# Design review: a minibinder against a bacterial helix-turn-helix transcriptional regulator

The target was a bacterial helix-turn-helix transcriptional regulator.

Target sequence: MQRHCQHLCERFQLAMELLARPWNGLIVATLEEGPLRFGELAERVEGIGDRMLSSRLKELEAGGVLVREVEPGPPVRVRYRLTPAGEGFRAVLDSISRWGEQLEQGRRSAGGASARAPRRARAAAGARAARQP

Starting binder sequence: SNADLVNFLINMFRDNEEFLIRFIRRHSRGGDPEDRRQIRAMRRALRELRRARRYFEDIRDRGEDLTEEELLAAIAALVLTV

Folding the sequences together gives this model.
């Protein structure tokens, strides 16, 4: 049974409206290796800026994609971690990256029909896949 | 339908482009060196989103259904570009 819709459905719309806003997908992708502090996210999510990052983290937490973990004590430690829903979407992005690599190999072998995908999507997926755990 | 799906994706590309345009406009008034680097990154992202949108608009105008690979590529572009 296919997970992705060949037609528009409510659950697909909800997911895309949350995760396709600028930076939200990159934030989720950046948390792949595990929980990160705010400063670490700000360094790794290129171009976002602190005010926007704070706003996006609140939205993603409200949407159930990540949680803000507070460890009390001296010092107080705050980290952001993907929920199971957020981890599920990360796995989808990994699969897309692998497919993008296969499509590029097939495009070079098969000719023009397979070249309809945008280069940015393949390049972004490839760069993310190059990250090491 | 597939046509509704294609139009939804095109609208999301357009909405992200409009967001980036407003962001660039708002932040270009400053002289901060960090803002200039951020603006260059946003302009590159904007160009890439426009190229992707035009690609999917062409598919729509031909009356073609998205392949699974194209659907996944659109999702990746929308989620990972910026």
């Amino acid at each position: 049974m296919q997970r992705h819709c060949q037609h528009l459905c409510e659950r697909f719309q909800l997911a895309m409206e949350l995760l396709a806003r600028p930076w939200n997908g990159l934030i989720v992708a950046t948390l792949e290796e595990g929980p990160l502090r705010f400063g670490e996210l700000a360094e790794r999510v290129e171009g976002i800026g602190d005010r926007m990052l704070s706003s996006r983290l609140k939205e993603l937490e409200a949407g159930g994609v990540l949680v803000r973990e507070v460890e009390p004590g001296p010092p107080v430690r705050v980290r952001y971690r993907l929920t199971p829903a957020g981890e599920g979407f990360r796995a989808v992005l990994d699969s897309i990256s692998r497919w993008g690599e296969q499509l590029e190999q097939g495009r070079r072998s098969a000719g023009g029909a397979s070249a309809r995908a945008p280069r940015r999507a393949r390049a972004a997926a490839g760069a993310r896949a190059a990250r090491q755990p | 339908s597939n046509a509704d799906l294609v139009n939804f994706l095109i609208n999301m590309f357009r909405d992200n482009e409009e967001f980036l345009i407003r962001f660039i406009r708002r932040h270009s008034r400053g002289g901060d060196p960090e803002d200039r680097r951020q603006i260059r990154a946003m302009r590159r992202a904007l160009r890439e989103l426009r190229r992707a949108r035009r690609y999917f608009e062409d598919i729509r105008d031909r009356g073609e259904d998205l392949t699974e690979e194209e659907l996944l590529a659109a999702i990746a572009a929308l989620v990972l570009t910026v």

All structures and binding outcomes here were computed, and none was measured experimentally.

## Glutamine 38 to isoleucine, leucine 80 to valine

The predicted verdict on these edits was strongly unfavorable, and the starting design was kept. Binder Gln38, in helix 2, had grazed target Trp23 and Gly47, while Leu80, in helix 3, had brushed target Leu93. The candidate had no reliable docked position. Both replacements were beta-branched, which may have strained the helices, but such light contacts did not explain the loss.

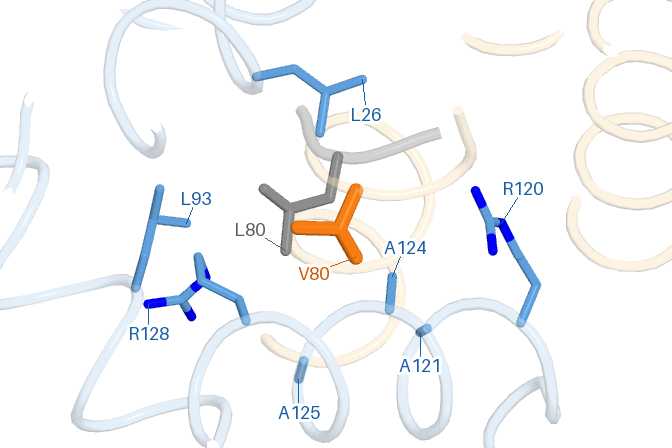
Leucine 80 to valine, overlaid on the earlier pose, with the old side chain gray, the new one orange and target residues including Leu26 and Leu93 blue. Here and below, any dashes link polar atoms that lie close in one sampled model; the description keeps to bonds found in a majority of the models.

## Leucine 66 to glutamate, glutamate 69 to methionine

These edits made the modelled binder far less sticky and were dropped. Binder Leu66, in a loop, had skimmed target Gln6, and Glu69, in helix 3, had rested against target Leu103. No convincing complex emerged to show which edit was responsible.

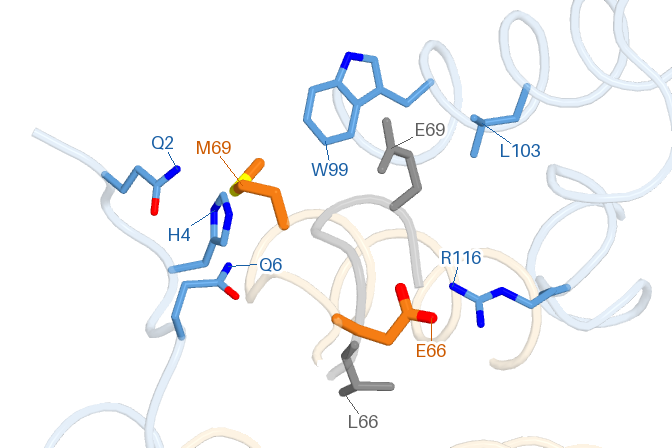
Leucine 66 to glutamate and glutamate 69 to methionine, overlaid on the earlier pose, with target Gln6, Trp99 and Leu103.

## Phenylalanine 19 to tryptophan, tyrosine 55 to glutamate

With this pair, predicted affinity fell sharply, so neither edit was kept. Binder Phe19, in helix 1, had nestled against target Pro22, Trp23 and Met52. Binder Tyr55, in helix 2, had hydrogen-bonded to the backbone of target Arg116. The candidate could not be placed reliably, perhaps because the larger ring crowded its site or because glutamate could not stand in for tyrosine.

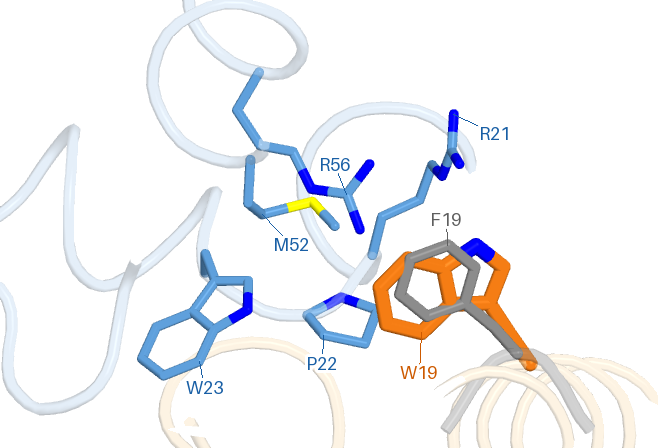
Phenylalanine 19 to tryptophan, with target Pro22, Trp23 and Met52.

## Valine 79 to phenylalanine, leucine 80 to phenylalanine

After these helix 3 edits, the complex was expected to form about as readily, and the starting design stood. Binder residue 79 kept target Leu19 and exchanged Leu93 for Phe89, while binder Phe80 settled against target Leu26 and Leu93. The binder also shifted, possibly offsetting the added packing.

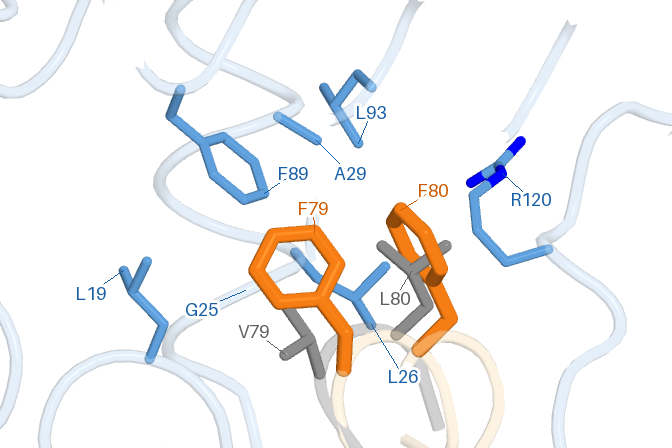
Valine 79 and leucine 80 to phenylalanine, with target Leu19, Leu26, Phe89 and Leu93.

## Aspartate 15 to arginine, leucine 80 to phenylalanine

Introduced together, these edits improved predicted binding and gave the best design so far. In helix 1, binder Asp15 had lacked a steady partner. Arg15 hydrogen-bonded to the backbone of target Glu17 and Ala20 and lay against target Arg21, despite their like charges. Binder Phe80 turned a light touch into packing against target Leu93 and Ile96.

These gains apparently outweighed the contacts lost between binder Met12 and target Ala20, and between binder Val79 and target Leu93. Neither edit was tested alone.

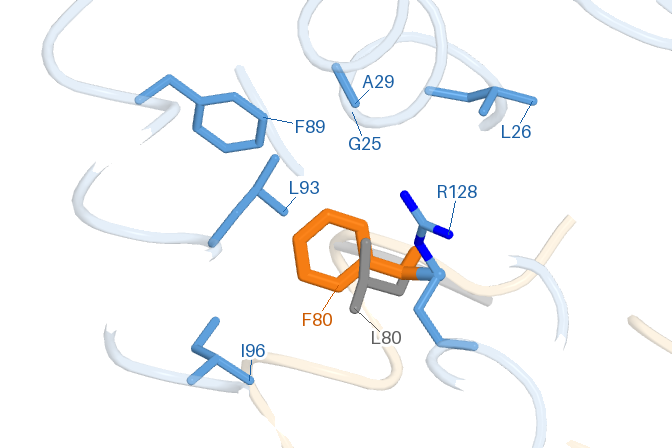
Leucine 80 to phenylalanine, with target Phe89, Leu93 and Ile96.

## Leucine 5 to threonine, leucine 72 to tryptophan

This pair was unfavorable for predicted binding and was set aside. Binder Leu5, in helix 1, had contacted target Gln6, His7 and Phe12, whereas the shorter threonine held no steady contact. In helix 3, binder residue 72 left target Trp99 for Ser95 as the pose changed. Losing those aromatic partners was a plausible cause.

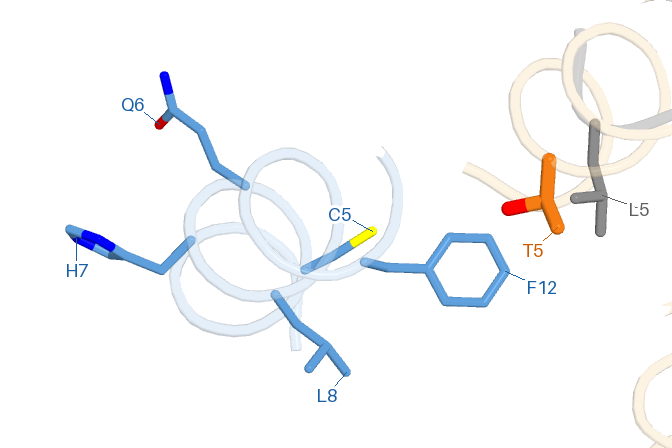
Leucine 5 to threonine, with target Gln6, His7 and Phe12.

## Aspartate 4 to glycine, isoleucine 39 to valine

The computed verdict was unfavorable, and both edits were discarded. Binder Asp4 had only grazed target Leu8, and Gly4 had no steady partner, nor did either residue at binder position 39. As the binder moved, its Arg15 gained a salt bridge to target Glu17, among other new contacts, but its Ile75 lost target Phe12. Glycine may have loosened helix 1, though the contacts offered no clear explanation.

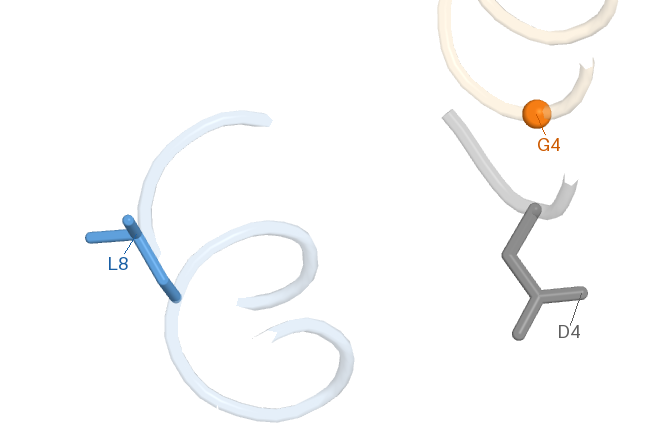
Aspartate 4 to glycine, with target Leu8.

## Glutamine 38 to aspartate, valine 79 to isoleucine

These edits left the binder less sticky in the prediction and were not retained. Binder Gln38 had hydrogen-bonded to the backbone of target Gly47, but aspartate, shorter and without a side-chain donor, merely brushed it. Binder Ile79 still met target Leu19 in a shifted pose. The lost hydrogen bond was a possible cause.

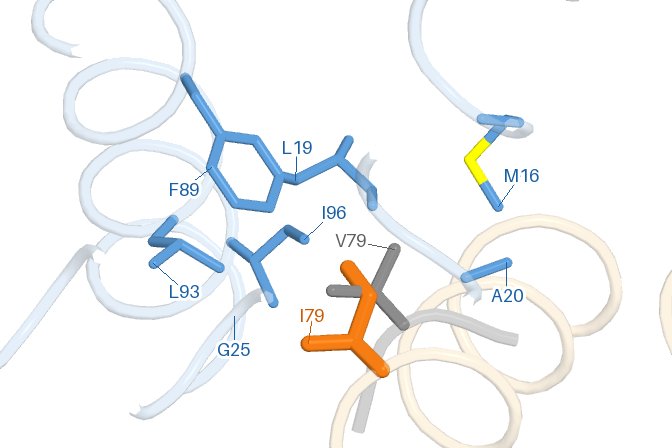
Valine 79 to isoleucine, with target Leu19, Ala20 and Phe89.

## Glutamate 69 to methionine, phenylalanine 80 to glutamate

With these helix 3 edits, computed affinity dropped steeply, and the best design so far was unchanged. Binder Glu69 had leaned on target Trp99, and Phe80 on target Leu93 and Ile96. No dependable pose remained. Burying a carboxylate among those nonpolar residues was probably costly, although Met69 had also appeared in an earlier poor candidate.

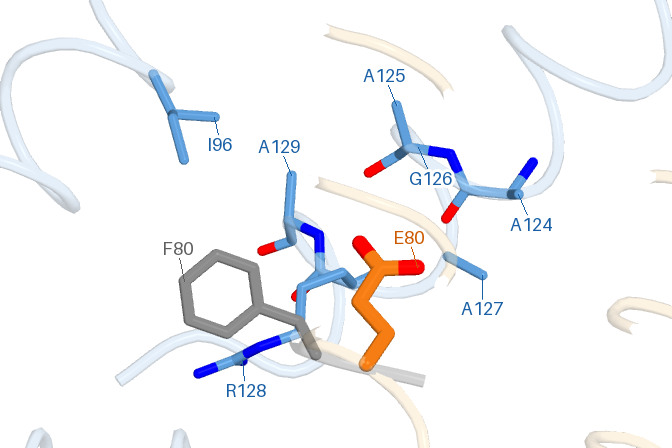
Phenylalanine 80 to glutamate, overlaid on the earlier pose, with target Ile96 and Arg128.

## Leucine 9 to tyrosine, asparagine 16 to methionine

After these helix 1 edits, the complex was predicted to form far less readily, so both were dropped. Binder Leu9 had contacted target Phe12, while Asn16 had touched target Pro22 and hydrogen-bonded to the backbone of target Ala20. The candidate's placement was uncertain. Methionine could not donate such a bond, and tyrosine may have been too bulky.

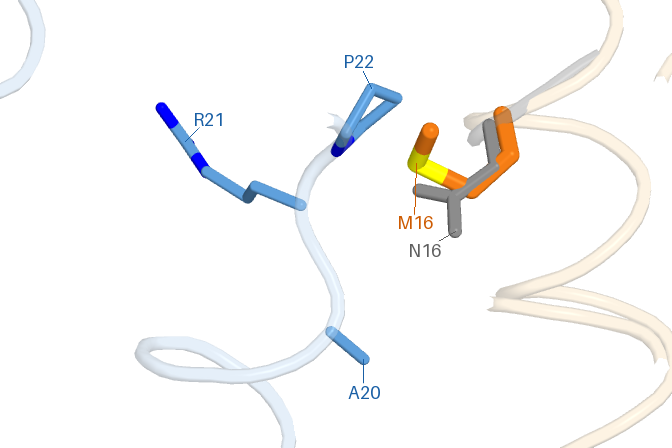
Asparagine 16 to methionine, overlaid on the earlier pose, with target Ala20, Arg21 and Pro22.

## Methionine 12 to tyrosine, arginine 51 to tryptophan

In this binder, the pair severely impaired predicted binding and was rejected. Binder Met12, in helix 1, had lain against target Glu17, while Arg51, in helix 2, had no steady partner. No credible complex resulted, perhaps because a rigid ring could not fit where flexible methionine had.

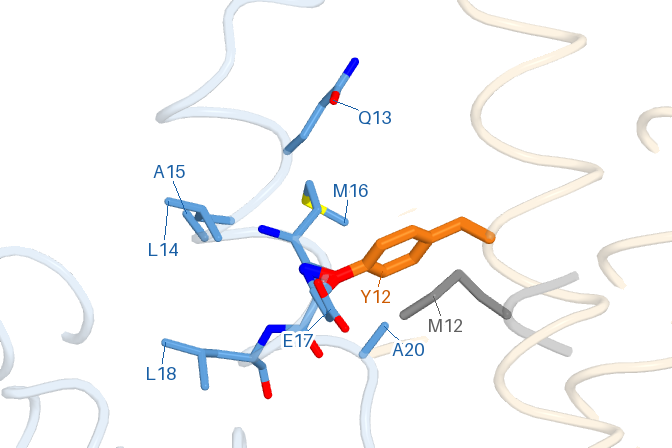
Methionine 12 to tyrosine, with target Met16, Glu17 and Ala20.

## Glutamate 70 to leucine, isoleucine 75 to leucine

These helix 3 edits were highly unfavorable for modelled binding and went no further. Binder Glu70 had made no lasting target contact, but Ile75 had fitted against target Phe12 and Met16. The candidate did not dock convincingly. Side-chain shape may have mattered at position 75, or charge at position 70.

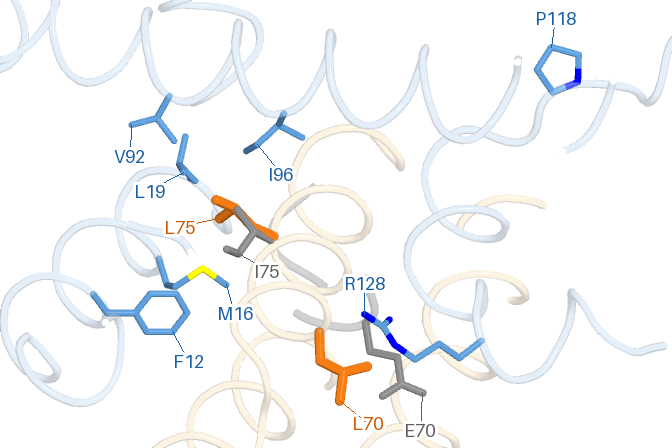
Glutamate 70 and isoleucine 75 to leucine, with target Phe12, Met16 and Leu19.

## Leucine 9 to asparagine, arginine 15 to lysine

The predicted verdict was strongly unfavorable, and neither edit was kept. Binder Leu9 had covered target Phe12, and Arg15 had bonded to the target backbone at Glu17 and Ala20. No reliable pose was found. Polar asparagine probably suited the aromatic surface poorly, and lysine kept arginine's charge without its spread of hydrogen-bond donors.

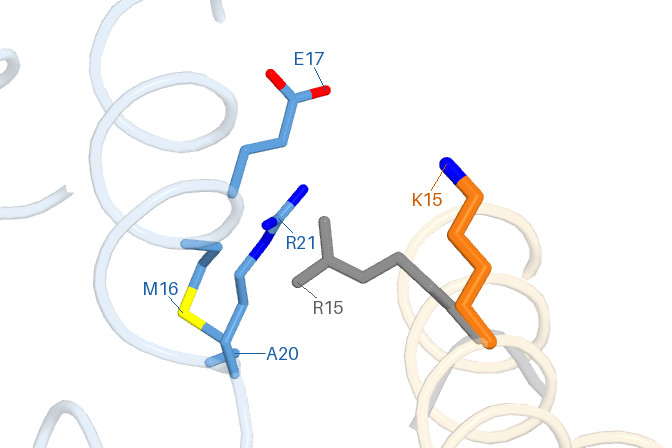
Arginine 15 to lysine, overlaid on the earlier pose, with target Glu17, Ala20 and Arg21.

## Phenylalanine 8 to glutamine, phenylalanine 80 to leucine

These edits rendered the modelled binder much less sticky and were discarded. Binder Phe8, in helix 1, had spanned target Leu8, Phe12, Gln13, Met16 and Glu17, while Phe80 had met target Leu93 and Ile96. Without both rings, docking was uncertain. The starting design had tolerated Leu80, which suggested that losing Phe8 contributed.

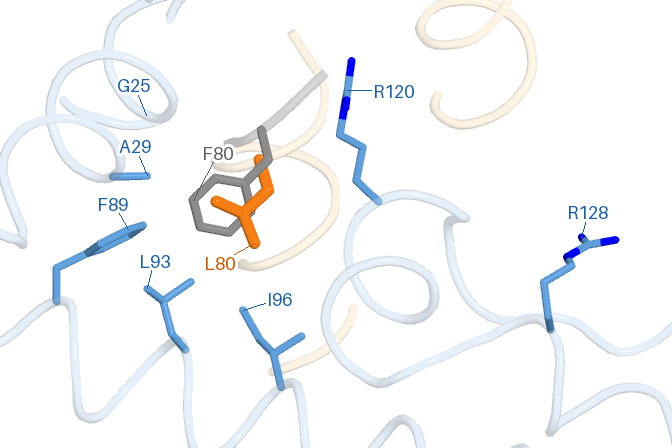
Phenylalanine 80 to leucine, with target Phe89, Leu93 and Ile96.

## Aspartate 4 to phenylalanine, glutamate 69 to phenylalanine

With this pair, predicted affinity fell, and the best design so far stood. Binder residue 4 went from grazing target Leu8 to resting on Gln13, and residue 69 added target Leu103 to its contact with Trp99. The binder shifted, but these added contacts did not explain the decline.

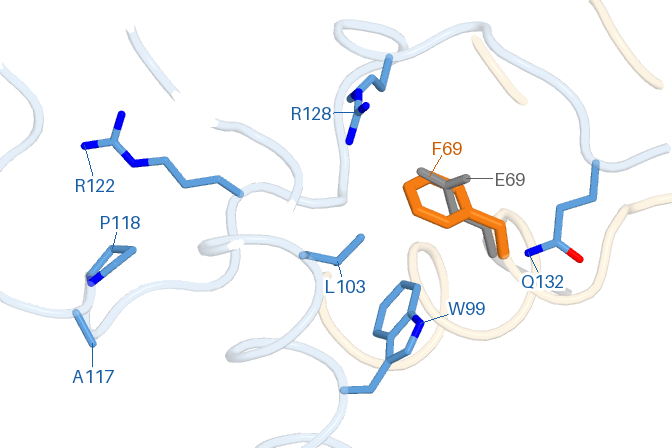
Glutamate 69 to phenylalanine, with target Trp99 and Leu103.

## Phenylalanine 19 to lysine, phenylalanine 80 to histidine

After these edits, the complex was expected to form far less readily, and both were abandoned. Binder Phe19 had engaged target Pro22, Trp23 and Met52, and Phe80 had engaged target Leu93 and Ile96. The candidate lacked a trustworthy pose, plausibly because charged or polar groups suited those hydrophobic patches poorly.

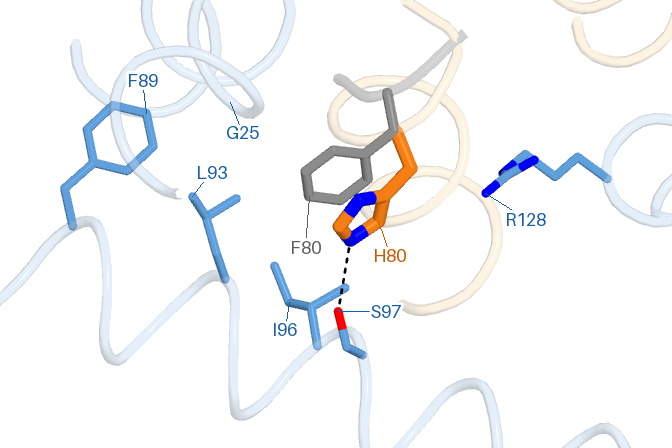
Phenylalanine 80 to histidine, with target Phe89, Leu93 and Ile96.

## Methionine 42 to leucine, alanine 73 to methionine

Added to the binder, these edits improved predicted binding, making this the best design so far. Binder Met42, in helix 2, had touched target Trp23, and Ala73, in helix 3, had touched target Ala121. Neither replacement held a steady contact. Elsewhere, binder Phe80 gained target Gly25, and binder Val79 lost target Leu19. The contacts left the gain unexplained, though packing within the binder may have changed.

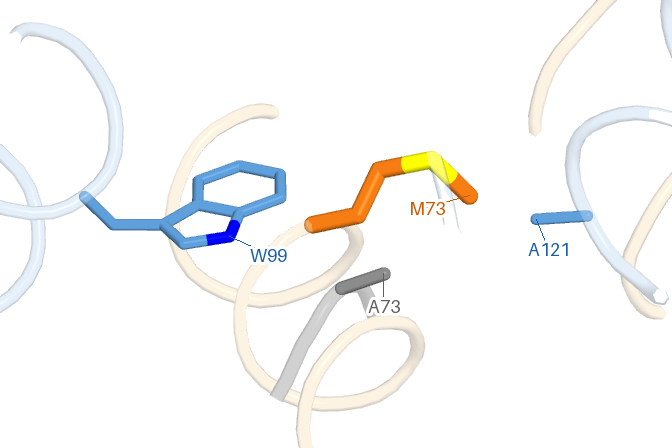
Alanine 73 to methionine, with target Trp99 and Ala121.

## Threonine 67 to isoleucine, valine 79 to leucine

This pair was favorable for predicted binding and was carried forward. Binder loop residue 67, previously without a steady partner, now brushed target Arg116. Binder Leu79 kept target Ala20 and Phe89 and recovered Leu19. Leucine may have offered more reach than valine and a better shape than isoleucine or phenylalanine, but each replacement had come with a second edit.

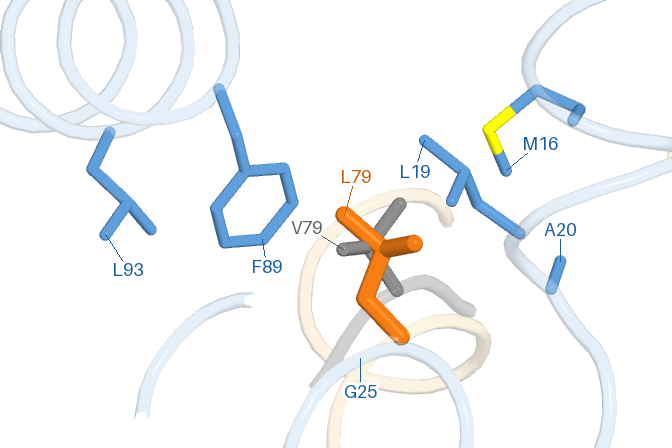
Valine 79 to leucine, with target Leu19, Ala20 and Phe89.

## Phenylalanine 8 to methionine, arginine 51 to glutamate

The computed verdict was unfavorable, and the edits were not adopted. Binder Met8 kept target Phe12 and Gln13 but lost Met16 and Glu17 as the pose moved. Binder residue 51 had no steady contact before or after. Methionine probably covered the target helix less well than a broad ring, although the charge reversal could also have mattered.

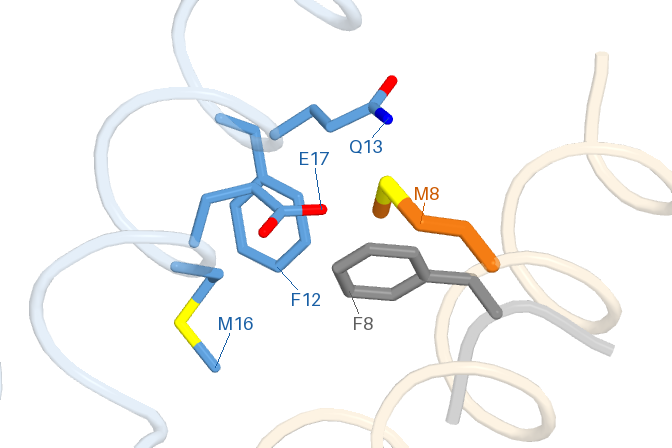
Phenylalanine 8 to methionine, with target Phe12, Gln13, Met16 and Glu17.

## The resulting design and the target's preferences

The best design overall combined aspartate 15 to arginine, methionine 42 to leucine, threonine 67 to isoleucine, alanine 73 to methionine, valine 79 to leucine and leucine 80 to phenylalanine. Its predicted binding was far better than the starting design's, and its interface was modelled with confidence.

Final binder sequence: SNADLVNFLINMFRRNEEFLIRFIRRHSRGGDPEDRRQIRALRRALRELRRARRYFEDIRDRGEDLIEEELLMAIAALLFTV

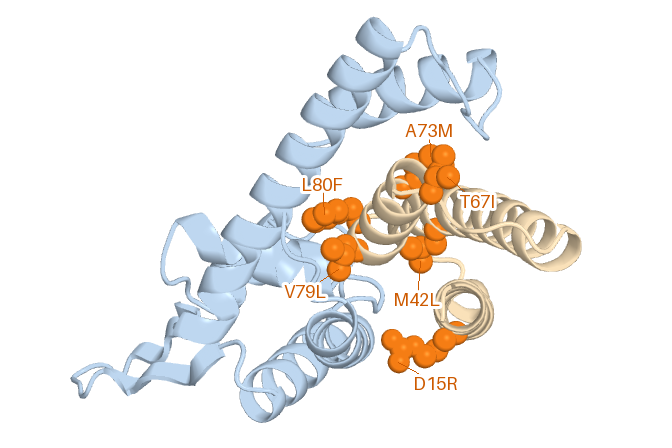
The final complex, with the target pale blue, the binder pale orange and side chains that differ from the start as orange spheres.

The predictions favored a largely hydrophobic face built from binder helices 1 and 3. In helix 1, that meant phenylalanine at position 8 against target Phe12 and Met16, flanked by binder Leu5 and Met12, and phenylalanines at 19 and 23 against target Trp23 and Met52. In helix 3, it meant leucine at 72 against target Trp99, isoleucine at 75 against target Phe12, leucine at 79 against target Leu19 and Phe89, and phenylalanine at 80 against target Leu26 and Leu93.

The favored polar contacts went to the target's backbone, with binder Arg15, Asn16 and Gln38 hydrogen-bonding to target Glu17, Ala20 and Gly47, respectively.

Because edits came in pairs, preferences at single positions remained inferences. The predictions argued against polar or charged residues at binder positions 5, 8, 9, 19 and 80, against larger rings at 12, 19 and 72, and against replacing Glu69 with a hydrophobic residue or giving up the backbone hydrogen bonds.